# Reading side-chain changes in a minibinder against a DUF3343 protein

The surface this binder covers centers on one helix of a DUF3343 domain-containing protein from Eubacteriales. The helix displays aromatic rings, a methionine and several charged side chains, with loops and strands at its margins.

Target sequence: MRRPELEYLLTFSSFYKAMYARDKLMEQGIHSKQQRVPTQLLRTCGQALLVTGYDLQRIIAVLSENQISTRGIFQAVTSNGTKEYQHI

The starting minibinder, 93 residues long: NEGEDPGDSPEEREFIRLANSLMAEEGPEMYREVASLMEKYGKAKAKELFKEKLLKRFEARGVELSDEQLERLAWVFFNRHLRKYRAELRRRQ

Predicted structure:
């Protein structure tokens, strides 16, 4: 049974953009962890912000308000006890 | 394309390129500046002085930044190096 989690990876092509996005999310009280994009999701090196426990629309509003585009957003989905990330 | 995100304007792409280039070329020196300023001043003053040094870096390169661009770079780069500095202080304890 698939179960979507309240957990997202925001991906970026640039170290600078990931840092900027992290700062803007923090200004709105949204905590995130900067990490490299898992190689299973992208073959090209990139940066990601792991954001857990917040509604997606709230995250997107912050990014939109600050004109921050992403390379893609992935949602954690638990399937048969295994966590996977699905592009949304 | 590699190094690009969909939806970025040409102007934003150029700004990102400049930011990445500066971090690659002068990141270690910027860290030492932030560490030194934090040893002497509080966060607010250290950030202001770091922003002034950052402006001089772009002036020396003949690069003009808007006030908004300078503030974004200063804040992002200062926060990164401040986080690194605070992590280093914790490690020493």
């Amino acid at each position: 049974m698939r179960r979507p989690e309240l957990e997202y990876l925001l991906t970026f092509s640039s170290f600078y953009k990931a840092m900027y996005a992290r700062d803007k999310l923090m200004e709105q009280g949204i905590h995130s962890k900067q990490q490299r994009v898992p190689t299973q999701l992208l073959r090209t090196c990139g940066q990601a912000l792991l954001v857990t426990g917040y509604d997606l629309q709230r995250i997107i509003a912050v990014l939109s308000e600050n004109q921050i585009s992403t390379r893609g957003i992935f949602q954690a989905v638990t399937s048969n006890g295994t966590k996977e990330y699905q592009h949304i | 394309n590699e190094g690009e995100d969909p939806g970025d304007s040409p102007e934003e792409r150029e700004f990102i390129r400049l930011a990445n280039s500066l971090m690659a070329e002068e990141g270690p020196e910027m860290y030492r500046e932030v560490a030194s300023l934090m040893e002497k001043y509080g966060k607010a003053k250290a950030k202001e002085l770091f922003k002034e040094k950052l402006l001089k870096r772009f002036e020396a390169r003949g690069v003009e930044l808007s006030d908004e661009q300078l503030e974004r770079l200063a804040w992002v780069f200062f926060n990164r190096h401040l986080r690194k500095y605070r992590a280093e202080l914790r490690r020493r304890q």

All effects on binding described here are estimated from structural models, and none has been tested by experiment. Each candidate is built on the running best and compared with it, beginning with the starting design, which has no reliable placement on the target.

## The binder's N-terminal loop and helix 1

Pairing the binder mutations D5→H and N20→D is predicted to strengthen binding greatly. The binder now takes a defined position, with H5 in its loop resting against target S69. D20, on helix 1, hydrogen-bonds to target S14 and to the backbone of target F15 and Y16.

Those two residues begin the target helix, where exposed backbone NH groups typically welcome a negative charge. That makes aspartate a plausible source of the gain, although this candidate cannot separate the two mutations. Both are carried forward.

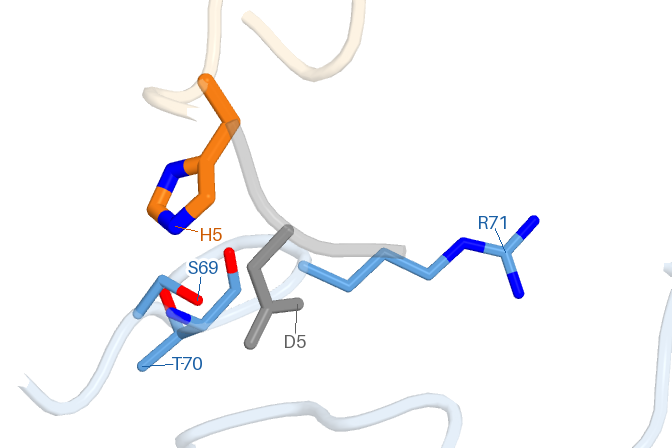
Binder D5→H near target S69, T70 and R71, with the old binder laid onto the new pose, the old side chain gray, the new one orange and target residues blue. Here and below, any dashes link polar atoms that lie close in one sampled model; only those that persist from model to model count as bonds in the text.

## Binder helix 3 along the target helix

W75→T, on binder helix 3, is predicted to strengthen binding and joins the running best. The tryptophan lies against target Y20, D23, K24 and E27, whereas threonine only grazes D23. Elsewhere, binder F77 gains contact with target M19 and binder R80 with target F15, while binder M23 leaves target Y16. Removing a bulky ring from a largely charged patch may let the helix settle better on the hydrophobic one.

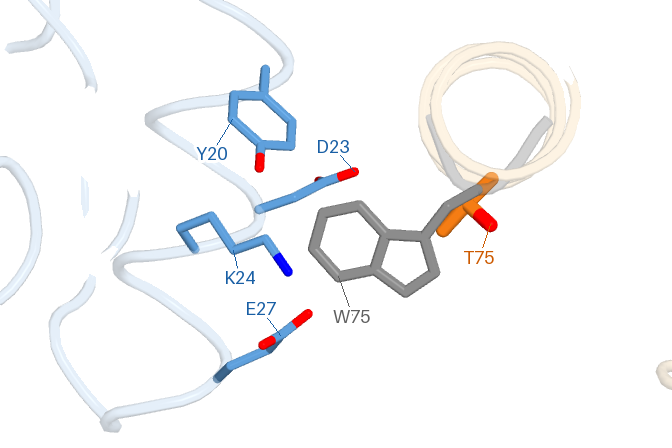
Binder W75→T beside target Y20, D23, K24 and E27.

With L73→Y, binding is predicted to weaken. Both side chains touch target Y16, so the contacts offer no clear explanation. The binder keeps leucine.

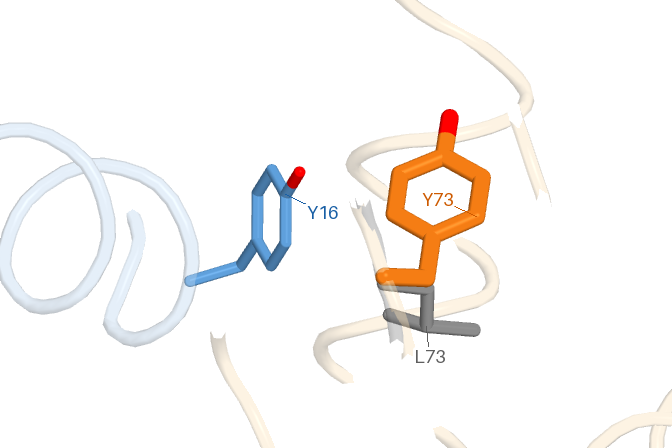
Binder L73→Y beside target Y16.

The binder mutation R80→K is predicted to weaken binding. Arginine reaches target F15 and M19, but lysine reaches only M19. Binder F77 also loses target M19, while binder M23 regains target Y16. Since the charge is unchanged, arginine's broad, flat end may be what counts here, and it stays.

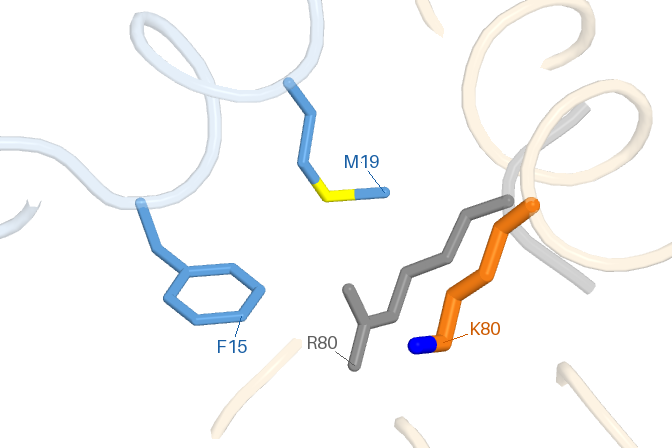
Binder R80→K with target F15 and M19.

R72→I is predicted to weaken binding sharply. Binder R72 hydrogen-bonds to target Y16 and lies against target Y20. Isoleucine touches both rings but cannot make that bond, and the binder sits differently on the target. The arginine may therefore help set the orientation.

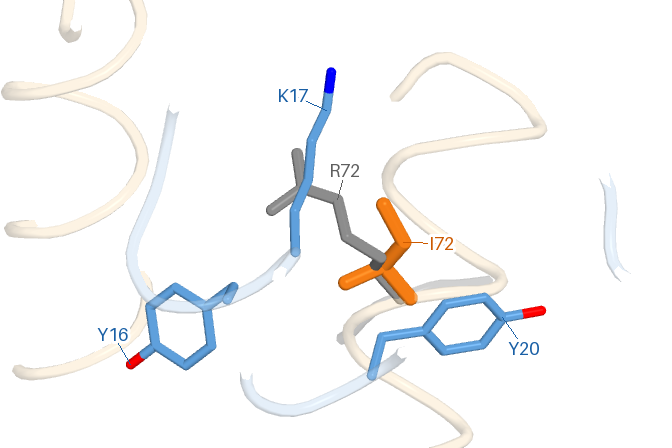
Binder R72→I near target Y16, K17 and Y20, with the old binder laid onto the new pose.

For V76→F, the prediction is much weaker binding. Binder V76 nestles among target Y16, M19 and Y20, while phenylalanine meets only the first two. Binder R72 also loses its hold on both target tyrosines, and binder M23 parts from target M19. The ring seems too large for this space, disturbing its neighbors.

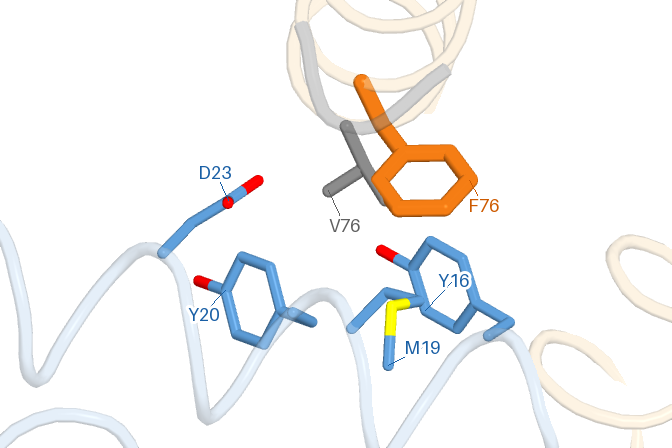
Binder V76→F among target Y16, M19, Y20 and D23.

## Around the first turns of the target helix

On binder helix 1, D20→F is predicted to weaken binding greatly, and no reliable arrangement of the complex emerges. Phenylalanine cannot reproduce the aspartate's hydrogen bonds to target S14 and the adjacent backbone. Despite the aromatic rings nearby, this spot appears to call for a compact hydrogen-bond acceptor.

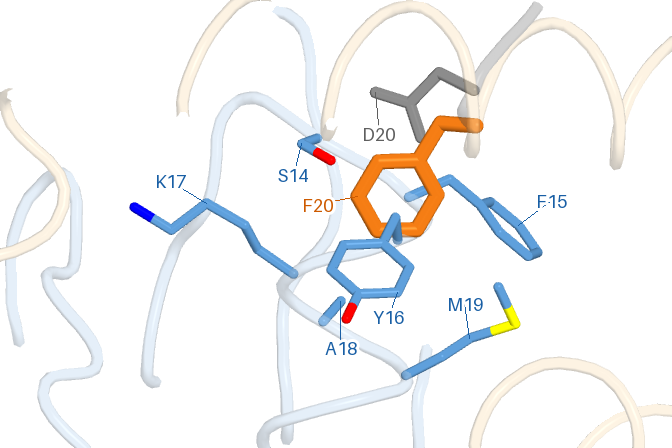
Binder D20→F near target S14 through M19, with the variant laid onto the earlier design's pose.

Binding is also predicted to weaken greatly with binder R72→Y. The candidate cannot be placed with confidence, so its contacts are unknown. Neither tyrosine nor isoleucine stands in for arginine, perhaps because its long, flexible chain can lie along target Y20 while bonding to target Y16.

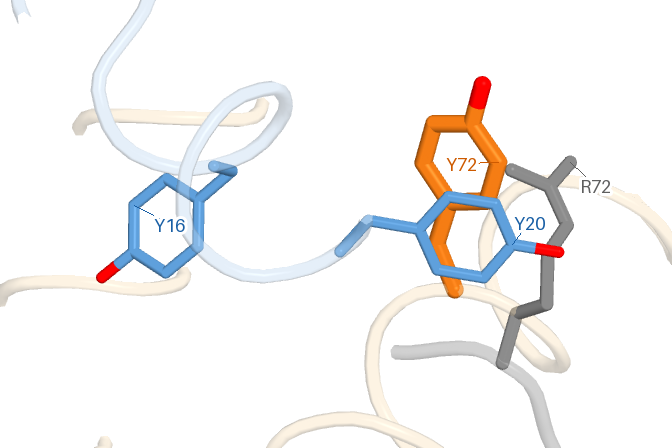
Binder R72→Y with target Y16 and Y20.

F77→H is predicted to weaken binding. Binder F77 rests against target M19, which histidine hardly reaches, and binder M23 loses that methionine too. A smaller, more polar ring probably covers this hydrophobic side chain less well.

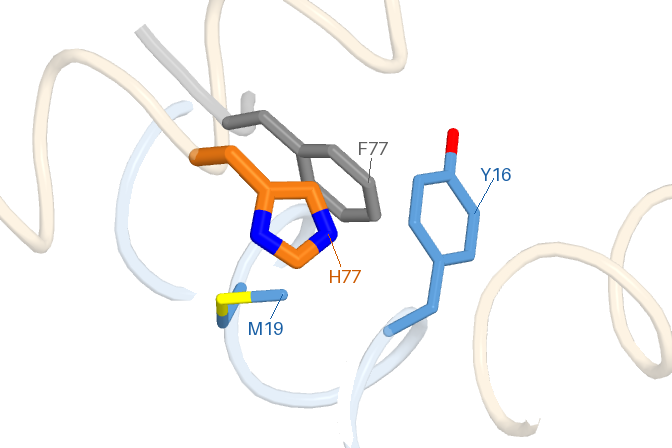
Binder F77→H near target Y16 and M19.

At the interface edge, binder T75→H is predicted to weaken binding. Either residue just brushes target D23. Farther away, binder E4 gains a backbone hydrogen bond to target S69 as binder H5 loses contact with it. These shifts do not clearly explain the result, but threonine fares better than both histidine and tryptophan, and remains.

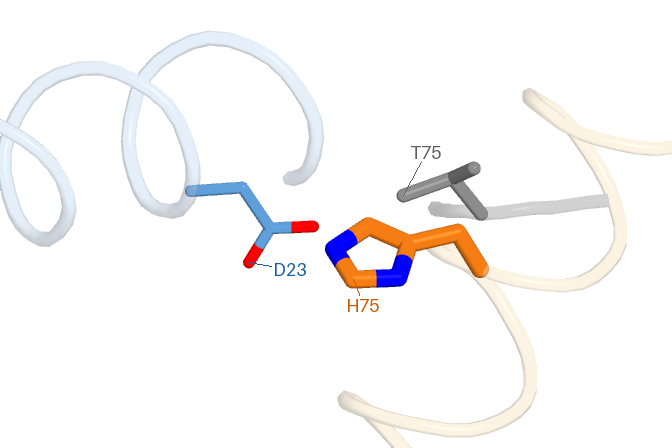
Binder T75→H beside target D23.

Making the mutation F15→L in the binder's helix 1 is predicted to weaken binding. The phenylalanine contacts target Y16, whereas leucine finds no consistent partner. Binder D20 adds contact with the target's own F15, and binder H5 loses target S69. Leucine likely lacks the reach to replace the ring-to-ring contact.

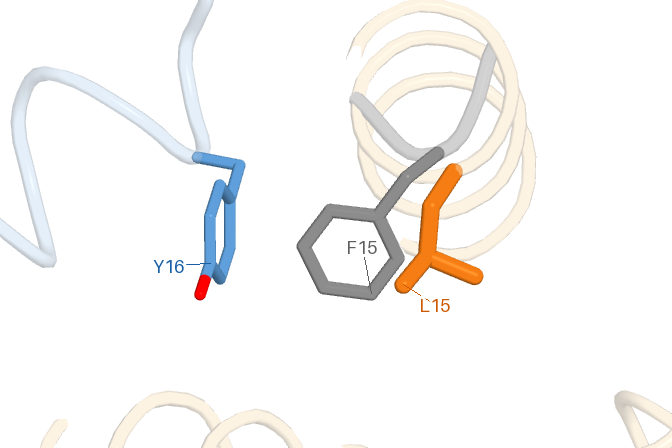
Binder F15→L beside target Y16.

One turn along, binder A19→F is predicted to weaken binding severely. Alanine sits directly against target Y16, and with phenylalanine the binder has no dependable placement. Where a methyl group already touches the target, there is probably no room for a ring.

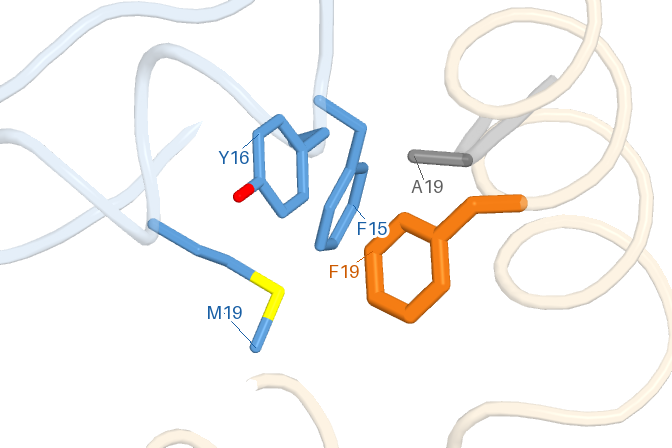
Binder A19→F near target F15, Y16 and M19.

## The hydrophobic patch and its polar borders

Binder R80→F is predicted to strengthen binding, and this candidate becomes the running best. The partners remain target F15 and M19, so the difference probably lies in the quality of the contact. Phenylalanine offers these nonpolar residues a flat face without bringing a charge against them. That reading also fits lysine, which has the charge but lacks the flat face.

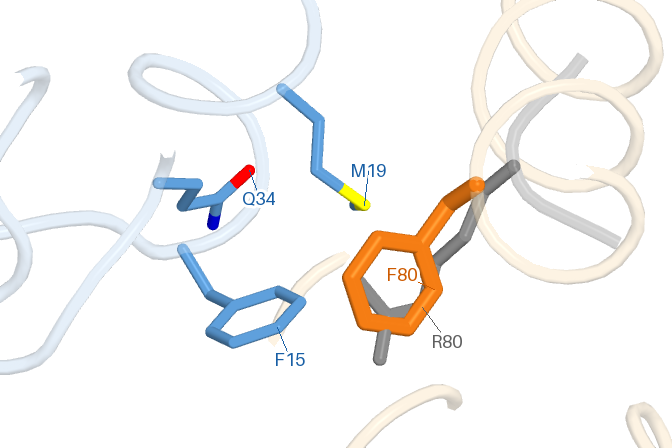
Binder R80→F with target F15, M19 and Q34.

Together, D20→N and V76→K are predicted to weaken binding greatly, leaving the binder without a well-defined position. Asparagine removes the negative charge at the start of the target helix, while lysine puts a positive one where valine meets target Y16, M19 and Y20. Either could be responsible, and neither is kept.

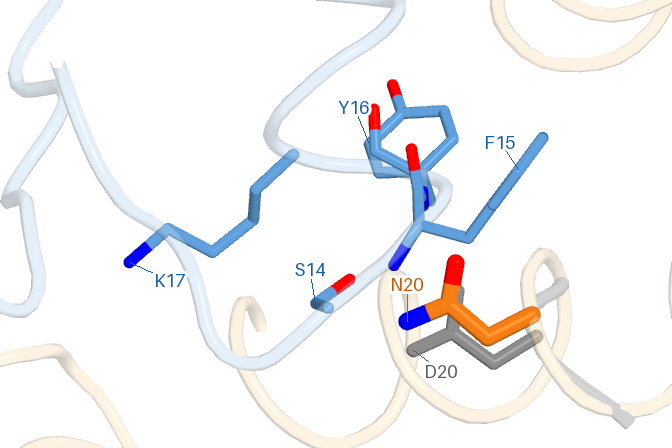
Binder D20→N near target S14, F15, Y16 and K17, with the variant laid onto the earlier design's pose.

V76→T is predicted to leave binding essentially unchanged. Threonine has nearly valine's branched shape and keeps its contacts with target Y16, M19 and Y20. Set beside phenylalanine, this suggests that size matters more here than strict hydrophobicity. The running best retains valine.

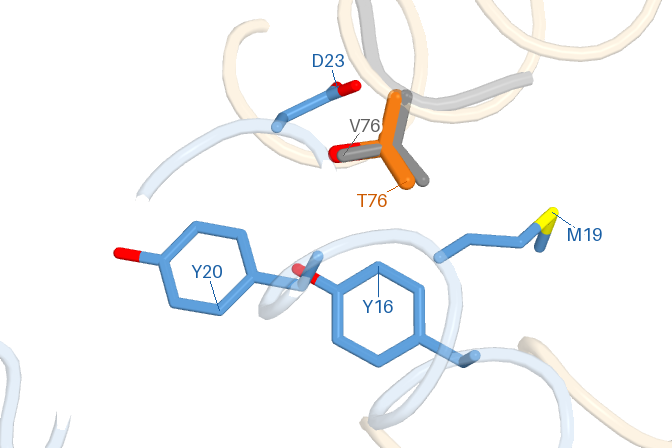
Binder V76→T among target Y16, M19, Y20 and D23.

Combining S21→R with F80→Y makes little difference to predicted binding. Binder position 21 has no lasting target contact as either residue. Binder Y80 covers target F15 and M19 as phenylalanine does, consistent with a preference for an uncharged ring, and binder N79 picks up target D23. Neither mutation is carried forward.

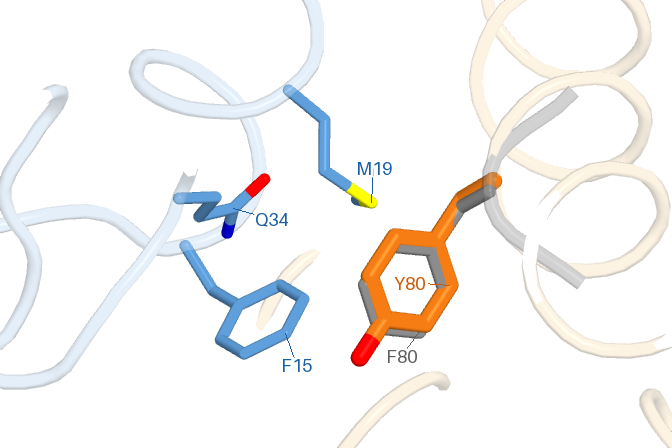
Binder F80→Y with target F15, M19 and Q34.

With H5→D, which restores the binder's starting loop residue, binding is predicted to stay about the same. In the running best, H5 lies against target Q67. Aspartate only skims target S69, while binder N79 gains contact with target D23. Histidine stays, but this tolerance suggests that N20→D supplies most of the first candidate's gain.

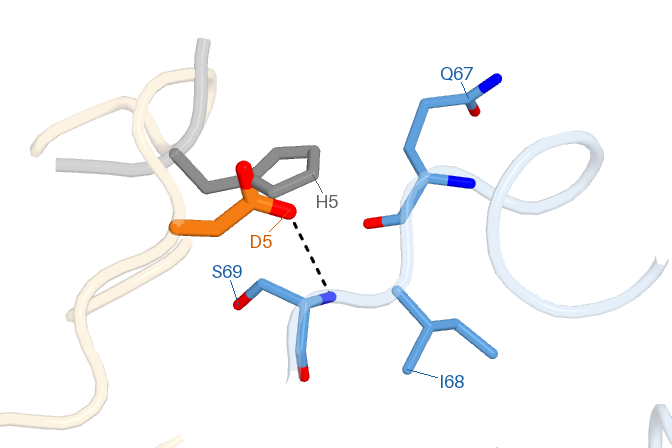
Binder H5→D near target Q67, I68 and S69.

## The whole interface

The best design overall carries D5→H, N20→D, W75→T and R80→F, and is predicted to bind far more strongly than the start, through a confidently modeled interface.

Its sequence: NEGEHPGDSPEEREFIRLADSLMAEEGPEMYREVASLMEKYGKAKAKELFKEKLLKRFEARGVELSDEQLERLATVFFNFHLRKYRAELRRRQ

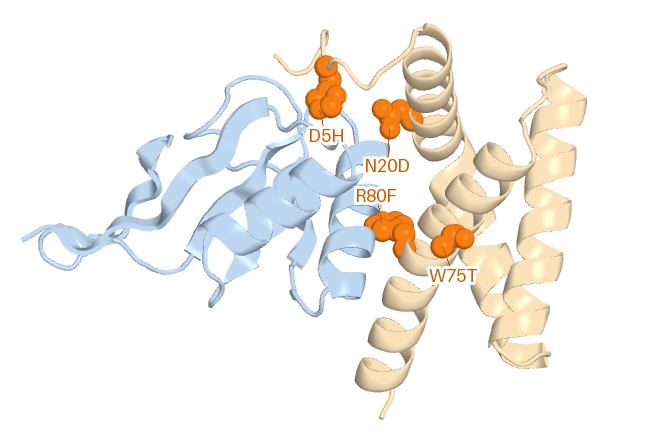
The final complex, with the target pale blue, the binder pale orange and the side chains that differ from the start as orange spheres.

The predictions favor a polar anchor beside closely fitted hydrophobic packing. The anchor is binder D20, bonded to target S14 and the backbone at the start of the target helix. Around target Y16, the binder does best with phenylalanine at 15, a small alanine at 19, leucine at 73 and a hydrogen-bonding arginine at 72.

Binder position 76 suits a compact, branched residue, either valine or threonine. Target M19 favors phenylalanine at binder 77 and, together with target F15, an uncharged aromatic ring at binder 80. At the rim, target D23 forms a hydrogen bond with binder N79 and a salt bridge with binder R83, though no candidate varies those two positions.

Binder positions 5 and 21 appear more forgiving. The predictions argue against large rings at binder 19, 20, 72, 75 and 76, against smaller replacements for the phenylalanines at 15 and 77, and against giving up the hydrogen bonds of D20 or R72.